# Tuning an antibody Fv against a Nocardia carrier domain-containing protein

The target was a carrier domain-containing protein from Nocardia.

Target sequence: MNRAEVVAEIFALIKRFLPEYEGGNDESISFTAAGVDSLTTVDLIVASESKFGVEIPDTELPKLTTVSDLADYVMQHESDESGAA

Starting Fv, numbered sequentially along each chain: VH: EVQLVQSGAEVKKPGSSVKVSCKASGYRVGLYISHWVRQAPGQSLEWIGYINPRLGKLDYNQKFKNRATLTVDNPTNTAYMELSSLRSEDTAFYYCVNITIESSYWGQGTLVTVSS VL: DIQLTQSPSTLSASVGDRVTITCRASESISANLKNRRTWFQQKPGKAPKLLMYATSILASGVPSRFSGSGSGTEFTLTISSLQPDDFATYYCQQNYNDRLSFGQGTKVEVK

Backbone model:
């Protein structure tokens, strides 16, 4: 996937878990400001790992505060599809 | 498959403490919000508190705020609930629970009996 | 904290009956709380089982005779035609800022 496609898929996941999401596609928005609370974040991270074939270690989770952060992480690690699961 | 396996039943005297473990497999305990819920025999479900290891946040039902302690040990993938100053009314099944938007995962329950 | 009150506390019914269980929250629902409202089914000796999430979405493997609705402070669980497997205790649950509230339960028993 290219980065634009990754960003689009992340917003698709946000809309899946927040059906009333009415924000745009601004990837720089924080998850908190988008209405992605701690519960929604869990579902988003788990679904992102599955969708993109990446592993997100506990040490990386606190650093992923925006859609842009998550997309950058995915782009950096998408070629590493090791058995994270 | 996701599993939550709790420590075994305990019999305690009033005034003592109990620490219940909840070992997760099939997911990382550090990602999920771990809840603890209890149910006295024949009674309703009662929420004790949560711990969010990812954000370093936790909170308790006010009823338990001064007696309950929730922790997570990432290396062992295990959550813990400790309840101190036990009373007979603390006799209950204690459950660790991870509730997501689309799913719930419950441990098998741990019976804690408090009797003199 | 938000209090959830279920009605009725006990419901006697026969196979084939339509049953409705109501859950009322003590405070109004803000944005996204629709996907924080959940129903559990519990049978004796077992942990509660997820029945319905996001107010109206059936969990995997739950038969279509179950349905849910609600808005504001009130949400309901309906069983359109009660079956023998449905005699159980039902709990509503709401998650607000990671704090869980449970209704007191509704026992559905054989008439």
């Amino acid at each position: 996937m290219n980065r634009a496609e990754v960003v689009a898929e992340i917003f698709a996941l946000i809309k899946r878990f927040l059906p009333e999401y009415e924000g745009g596609n601004d990837e720089s928005i924080s998850f908190t400001a988008a209405g992605v609370d701690s519960l929604t974040t869990v579902d988003l991270i788990v679904a992102s790992e599955s969708k993109f074939g990446v592993e997100i270690p506990d040490t990386e989770l606190p650093k992923l505060t925006t859609v842009s952060d998550l997309a950058d992480y995915v782009m950096q690690h998408e070629s590493d599809e090791s058995g994270a699961a | 498959e996701v599993q939550l396996v709790q420590s075994g039943a305990e019999v305690k005297k009033p005034g003592s403490s109990v620490k219940v473990s909840c070992k997760a497999s099939g997911y990382r305990v550090g990602l999920y919000i771990s809840h603890w819920v209890r149910q006295a025999p024949g009674q309703s479900l009662e929420w004790i508190g949560y711990i969010n290891p990812r954000l370093g946040k936790l909170d308790y039902n006010q009823k338990f705020k001064n007696r309950a302690t929730l922790t997570v040990d990432n290396p062992t993938n295990t959550a813990y609930m400790e309840l101190s100053s036990l009373r007979s009314e603390d006799t209950a099944f204690y459950y660790c629970v991870n509730i997501t938007i689309e799913s719930s995962y419950w441990g098998q329950g741990t019976l804690v009996t408090v009797s003199s | 904290d938000i209090q959830l009150t279920q009605s009725p506390s006990t419901l006697s019914a026969s196979v084939g009956d339509r049953v409705t269980i109501t859950c009322r929250a003590s405070e109004s629902i803000s944005a996204n709380l629709k996907n924080r409202r959940t129903w559990f089914q519990q049978k004796p000796g077992k942990a509660p089982k997820l029945l319905m999430y996001a107010t109206s979405i059936l969990a995997s493997g739950v038969p279509s005779r179950f349905s849910g609705s609600g808005s504001g402070t009130e949400f309901t669980l309906t069983i359109s035609s009660l079956q023998p497997d449905d005699f159980a205790t039902y709990y509503c649950q709401q998650n607000y800022n990671d704090r869980l509230s449970f209704g007191q339960g509704t026992k559905v028993e054989v008439k």

All structures and binding effects here were predicted from computer models, not measured.

## Light-chain CDR3 and heavy-chain CDR3

With light-chain D98N, predicted binding was far weaker than for the starting Fv. Asp98, in CDR3, had hydrogen-bonded to target Ser38, and the variant could not be placed reliably on the target. Asparagine is about the same size but neutral, so the charged carboxylate may have been the better partner for the serine hydroxyl.

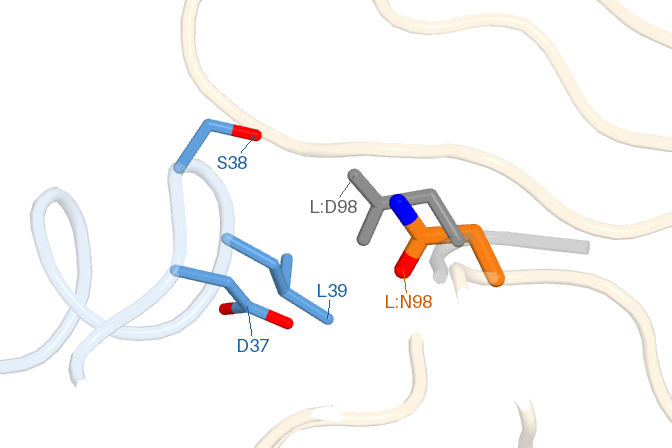
Light-chain D98N near target Asp37, Ser38 and Leu39, with the old side chain gray, the new one orange and the target's residues blue. Dashes in these pictures mark polar contacts in a single prediction; some don't hold up in repeat predictions, and the text doesn't count them.

Heavy-chain K57Q+I101T with light-chain N32L came out ahead in the prediction and became the parent for further designs. In heavy-chain CDR3, Ile101 had rested against target Phe17, Leu39, Thr40 and Asp43. Thr101 kept the packing on Leu39 and Asp43 and a backbone hydrogen bond to Asp43, and added a side-chain hydrogen bond to that aspartate. A hydroxyl plausibly suited the carboxylate better than a hydrocarbon did.

Light-chain Leu32 lay against target Leu18, as Asn32 had, and gained a backbone hydrogen bond to Glu20. Heavy-chain position 57 made no lasting contact either way. Elsewhere, heavy-chain Arg54 reached target Ile45, and heavy-chain Glu102 no longer sat near the like charge of Asp43. No single replacement could be given the credit.

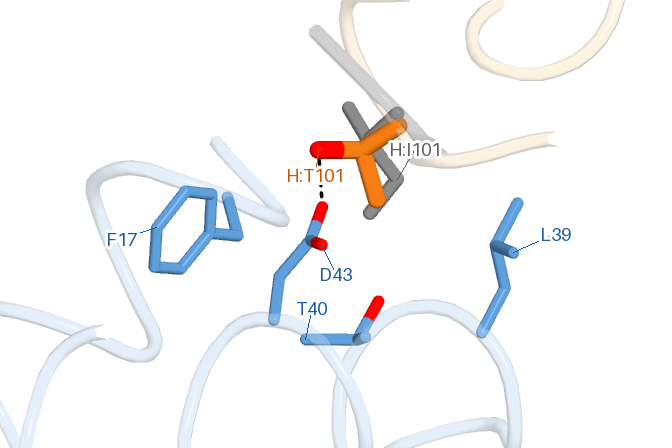
Heavy-chain I101T with target Phe17, Leu39, Thr40 and Asp43.

## Aromatic and charged contacts of the heavy chain

Heavy-chain Y32D+R54F underperformed badly in silico. Tyr32 in CDR1 had covered target Val42 and Val46, while Arg54 in CDR2 had lain along Thr41, Ile45 and Leu61. No dependable complex emerged. Putting a carboxylate against valines was a likely cost, but it could not be separated from the loss of the arginine.

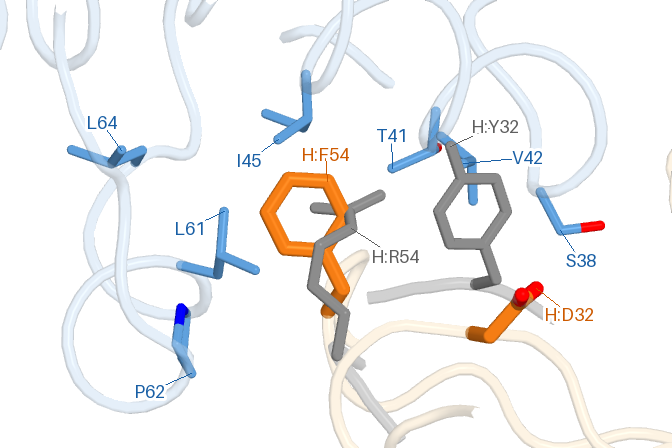
Heavy-chain Y32D+R54F near target Thr41, Val42, Ile45 and Leu61.

Computed binding went down sharply with heavy-chain R28Q. Arg28, in CDR1, had formed salt bridges with target Glu49 and Asp58 and a hydrogen bond to the Ile56 backbone. Glutamine can donate hydrogen bonds but is shorter and uncharged. The variant had no convincing binding mode, suggesting that this acidic patch needed a positive partner.

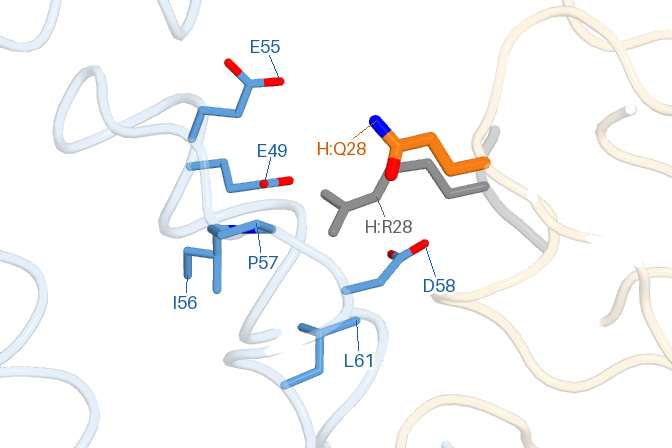
Heavy-chain R28Q, laid onto the parent's pose, near target Glu49, Ile56 and Asp58.

Heavy-chain E102K was predicted to be severely damaging. Glu102, in CDR3, had paired with target Arg16 and leaned on Phe17. Reversing the charge presumably turned attraction into repulsion, although the model was too uncertain to show new contacts.

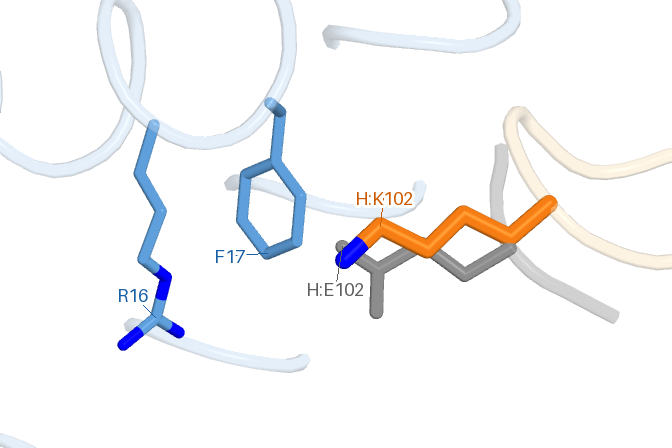
Heavy-chain E102K beside target Arg16 and Phe17.

## Light-chain CDR2

Light-chain I57K outperformed the parent in silico and was carried forward. Neither side chain made a persistent contact with the target. Heavy-chain Ile99 gained packing against target Leu39, but the contacts did not explain how this replacement helped.

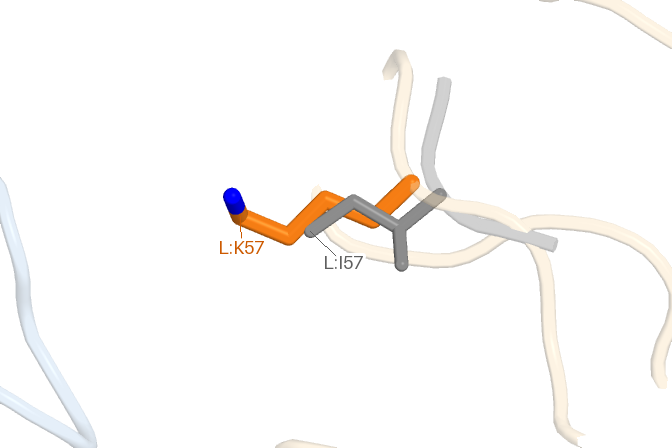
Light-chain I57K, with no target residue close enough to be drawn.

## Heavy-chain loops facing the target helices

With heavy-chain E102Y, the design came out far behind in the prediction. Tyrosine might in principle have stacked on target Phe17, but it could not reproduce the glutamate's salt bridge to Arg16, and no trustworthy pose was found. Together with the lysine result, this pointed to a preference for negative charge here.

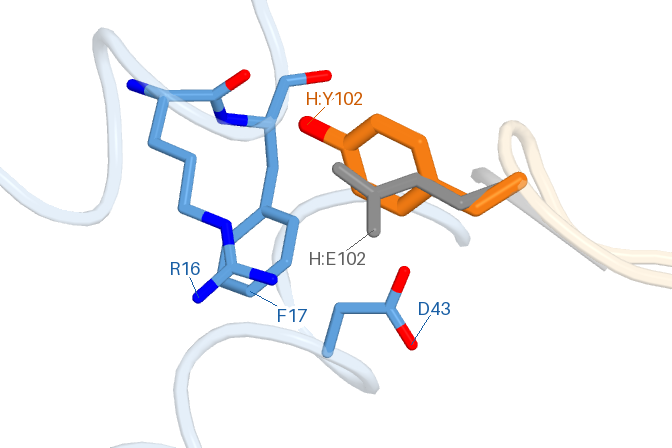
Heavy-chain E102Y, laid onto the parent's pose, near target Arg16, Phe17 and Asp43.

Predicted binding was weaker with heavy-chain R28Y. The tyrosine made no stable contact, giving up the arginine's links to target Glu49, Ile56 and Asp58, and heavy-chain Leu31 came away from Ile45, Val46 and Leu61. Meanwhile, heavy-chain Arg54 took over Glu49 and the Ile56 backbone, and heavy-chain Ile33 met Leu39. This partial handover may explain why the loss was smaller than with glutamine.

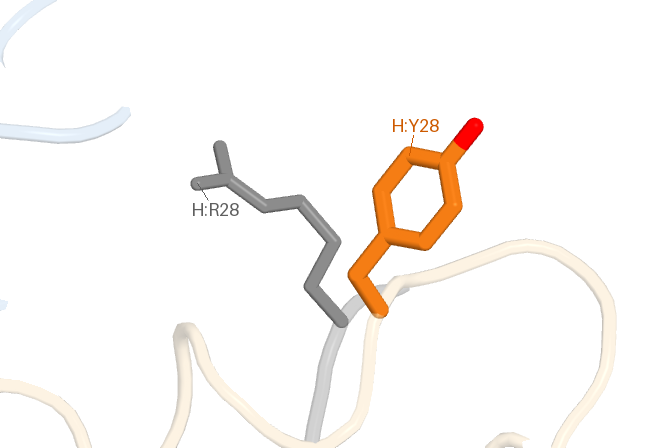
Heavy-chain R28Y, with the parent laid onto the new pose and no target residue close enough to be drawn.

Heavy-chain N52L underperformed in silico. Asn52, in CDR2, had only grazed target Ser38, whereas leucine packed against Val42, and heavy-chain Ile33 gained Leu39. However, heavy-chain Arg28 lost Glu49, Ile56 and Asp58, and heavy-chain Arg54 picked up only Glu49 and Ile56. The added hydrophobic contact apparently did not pay for that rearrangement.

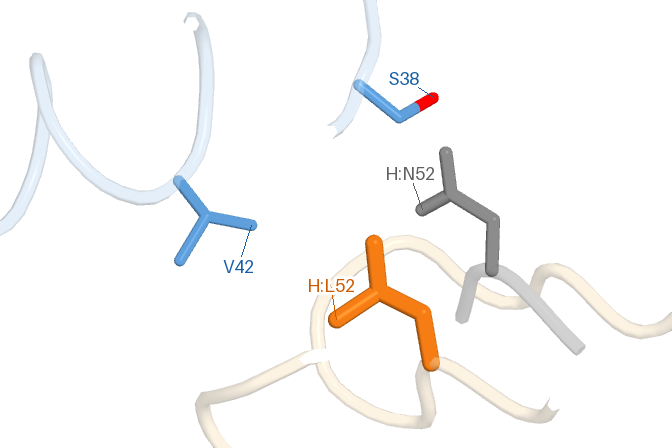
Heavy-chain N52L with target Ser38 and Val42.

## Around target Phe17 and Leu39

Heavy-chain L31A with light-chain N35Y+D98N sent computed binding far down. Heavy-chain Leu31 had touched target Ile45, Val46 and Leu61. In the light chain, Asn35 of CDR1 had hydrogen-bonded to the target's Phe17 backbone and rested on Leu18, while Asp98 had held Ser38. The variant could not be positioned with confidence. Since D98N alone had been very costly in the starting Fv, this said little about the other replacements.

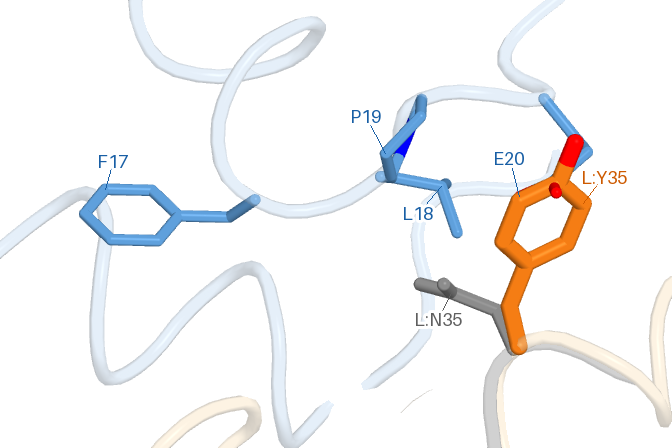
Light-chain N35Y, laid onto the parent's pose, near target Phe17, Leu18, Pro19 and Glu20.

Heavy-chain I99D with light-chain D98G came out behind in the prediction. Heavy-chain Asp99, in CDR3, only brushed target Leu39, where isoleucine had packed, and light-chain Gly98 lost the hydrogen bond to Ser38. Either loss could have mattered, despite a new contact between heavy-chain Ile33 and Leu39. The complex still formed in the model, so light-chain Asp98 was not essential for docking. The contacts did not explain why this pair was less damaging than D98N had been.

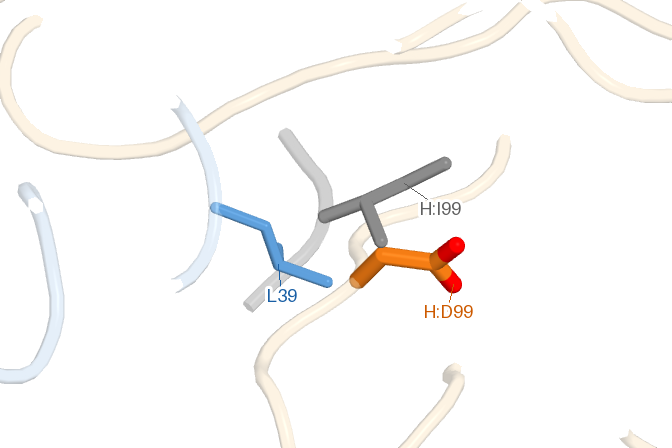
Heavy-chain I99D beside target Leu39.

Heavy-chain T100R+T101I with light-chain N35H was predicted to be highly damaging. Heavy-chain Thr100 had only skimmed target Leu39 and Asp43, and arginine added considerable bulk there. Restoring heavy-chain Ile101 removed the hydroxyl that bonded to Asp43, while light-chain His35 replaced the amide that bonded to the Phe17 backbone. With no reliable structure, the cause remained unresolved.

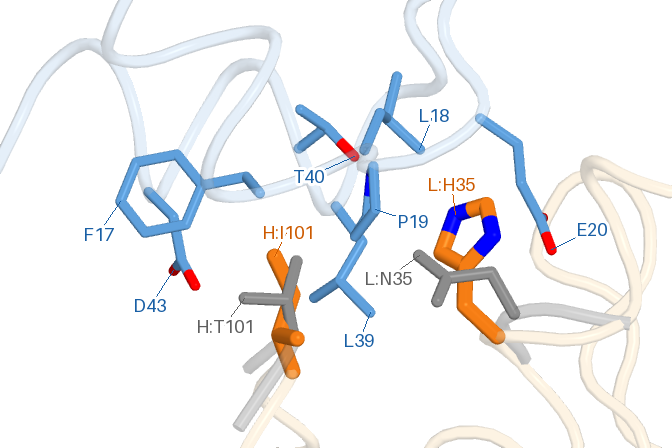
Heavy-chain T101I and light-chain N35H near target Phe17, Leu18, Leu39 and Asp43.

Predicted binding was much weaker after light-chain R36E. Arg36, in CDR1, had combined a salt bridge to target Asp37, a hydrogen bond to Thr40 and packing on Leu39. Glutamate would have faced Asp37 with a like charge, which probably contributed to the lack of a well-defined complex.

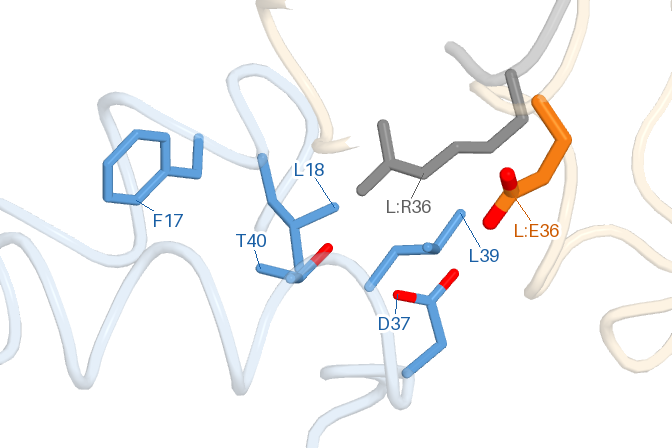
Light-chain R36E near target Asp37, Leu39 and Thr40.

Computed binding went down with light-chain N35K. Lysine kept the contact with target Leu18 and gained a salt bridge to Glu20, but lost the hydrogen bond to the Phe17 backbone. Heavy-chain Ile99 also let go of Leu39, and heavy-chain Thr101 of Phe17. The new ion pair seemed to be worth less than the close fit that the short amide allowed.

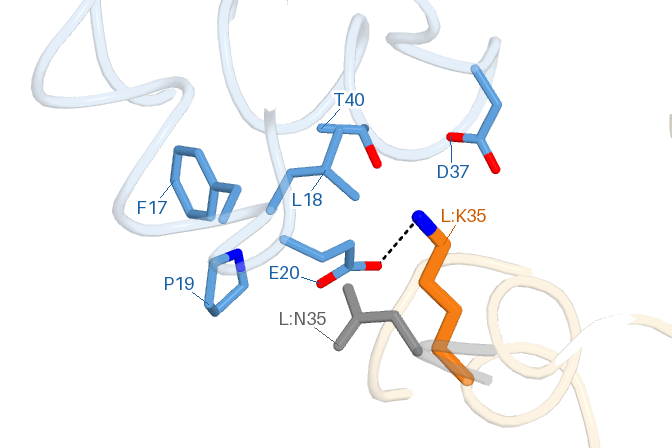
Light-chain N35K with target Phe17, Leu18 and Glu20.

## Heavy-chain CDR1

Heavy-chain G30S+L31A was predicted to be advantageous, and both replacements were kept. Gly30 had been in marginal contact with target Asp58 and Leu61, and Ser30 had no regular partner. Ala31 only grazed Val42 and Val46, where leucine had packed against Ile45, Val46 and Leu61.

Heavy-chain Arg28 left the acidic patch, but heavy-chain Arg54 now engaged Glu49, the Ile56 backbone and Asp58, and heavy-chain Ile33 gained Leu39. The smaller side chain may have let the heavy chain settle differently, although neither replacement was tested alone. A similar arginine handover had accompanied R28Y and N52L, so a handover in itself did not guarantee a gain.

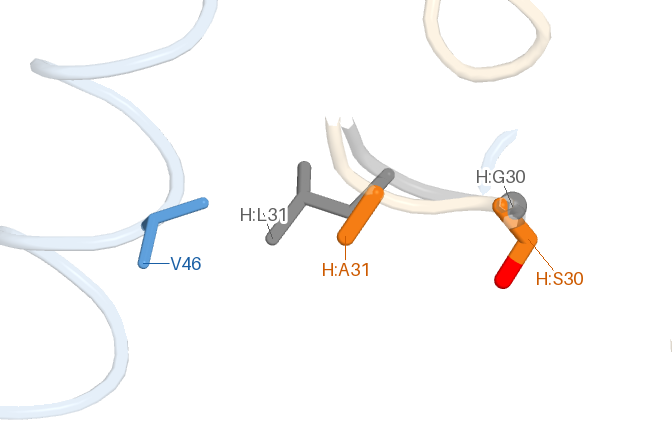
Heavy-chain G30S+L31A near target Val46, with the parent laid onto the new pose.

## The interface as a whole

This design was the best overall, carrying heavy-chain G30S+L31A+K57Q+I101T and light-chain N32L+I57K. It came out far ahead of the starting Fv in the prediction, and its interface was modelled with moderate confidence.

Final Fv: VH: EVQLVQSGAEVKKPGSSVKVSCKASGYRVSAYISHWVRQAPGQSLEWIGYINPRLGQLDYNQKFKNRATLTVDNPTNTAYMELSSLRSEDTAFYYCVNITTESSYWGQGTLVTVSS VL: DIQLTQSPSTLSASVGDRVTITCRASESISALLKNRRTWFQQKPGKAPKLLMYATSKLASGVPSRFSGSGSGTEFTLTISSLQPDDFATYYCQQNYNDRLSFGQGTKVEVK

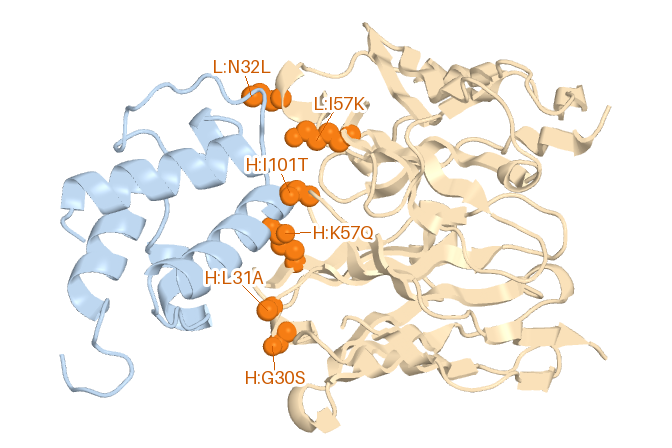
The final complex, with the target pale blue, the binder pale orange and the side chains that differ from the start as orange spheres.

The predictions favored a hydrophobic center surrounded by matched charges. Heavy-chain Tyr32, Ile33, Leu55 and Ile99 together covered target Leu39, Val42 and Val46, while light-chain Leu32 covered Leu18. A small hydroxyl-bearing residue, heavy-chain Thr101, appeared to suit target Asp43.

Around that center, they favored an acid at heavy-chain 102 for target Arg16, arginine at light-chain 36 for Asp37 and Thr40, and aspartate at light-chain 98 for Ser38. They also favored a heavy-chain arginine reaching both Glu49 and Asp58, supplied first by Arg28 and finally by Arg54. At light-chain 35, no design with a larger residue matched its asparagine-bearing parent.

The changes to avoid, by these predictions, were reversing or neutralizing those charges and, less certainly, placing acids against the hydrophobic center. An added contact was not worth having when it came with the loss of established ones elsewhere.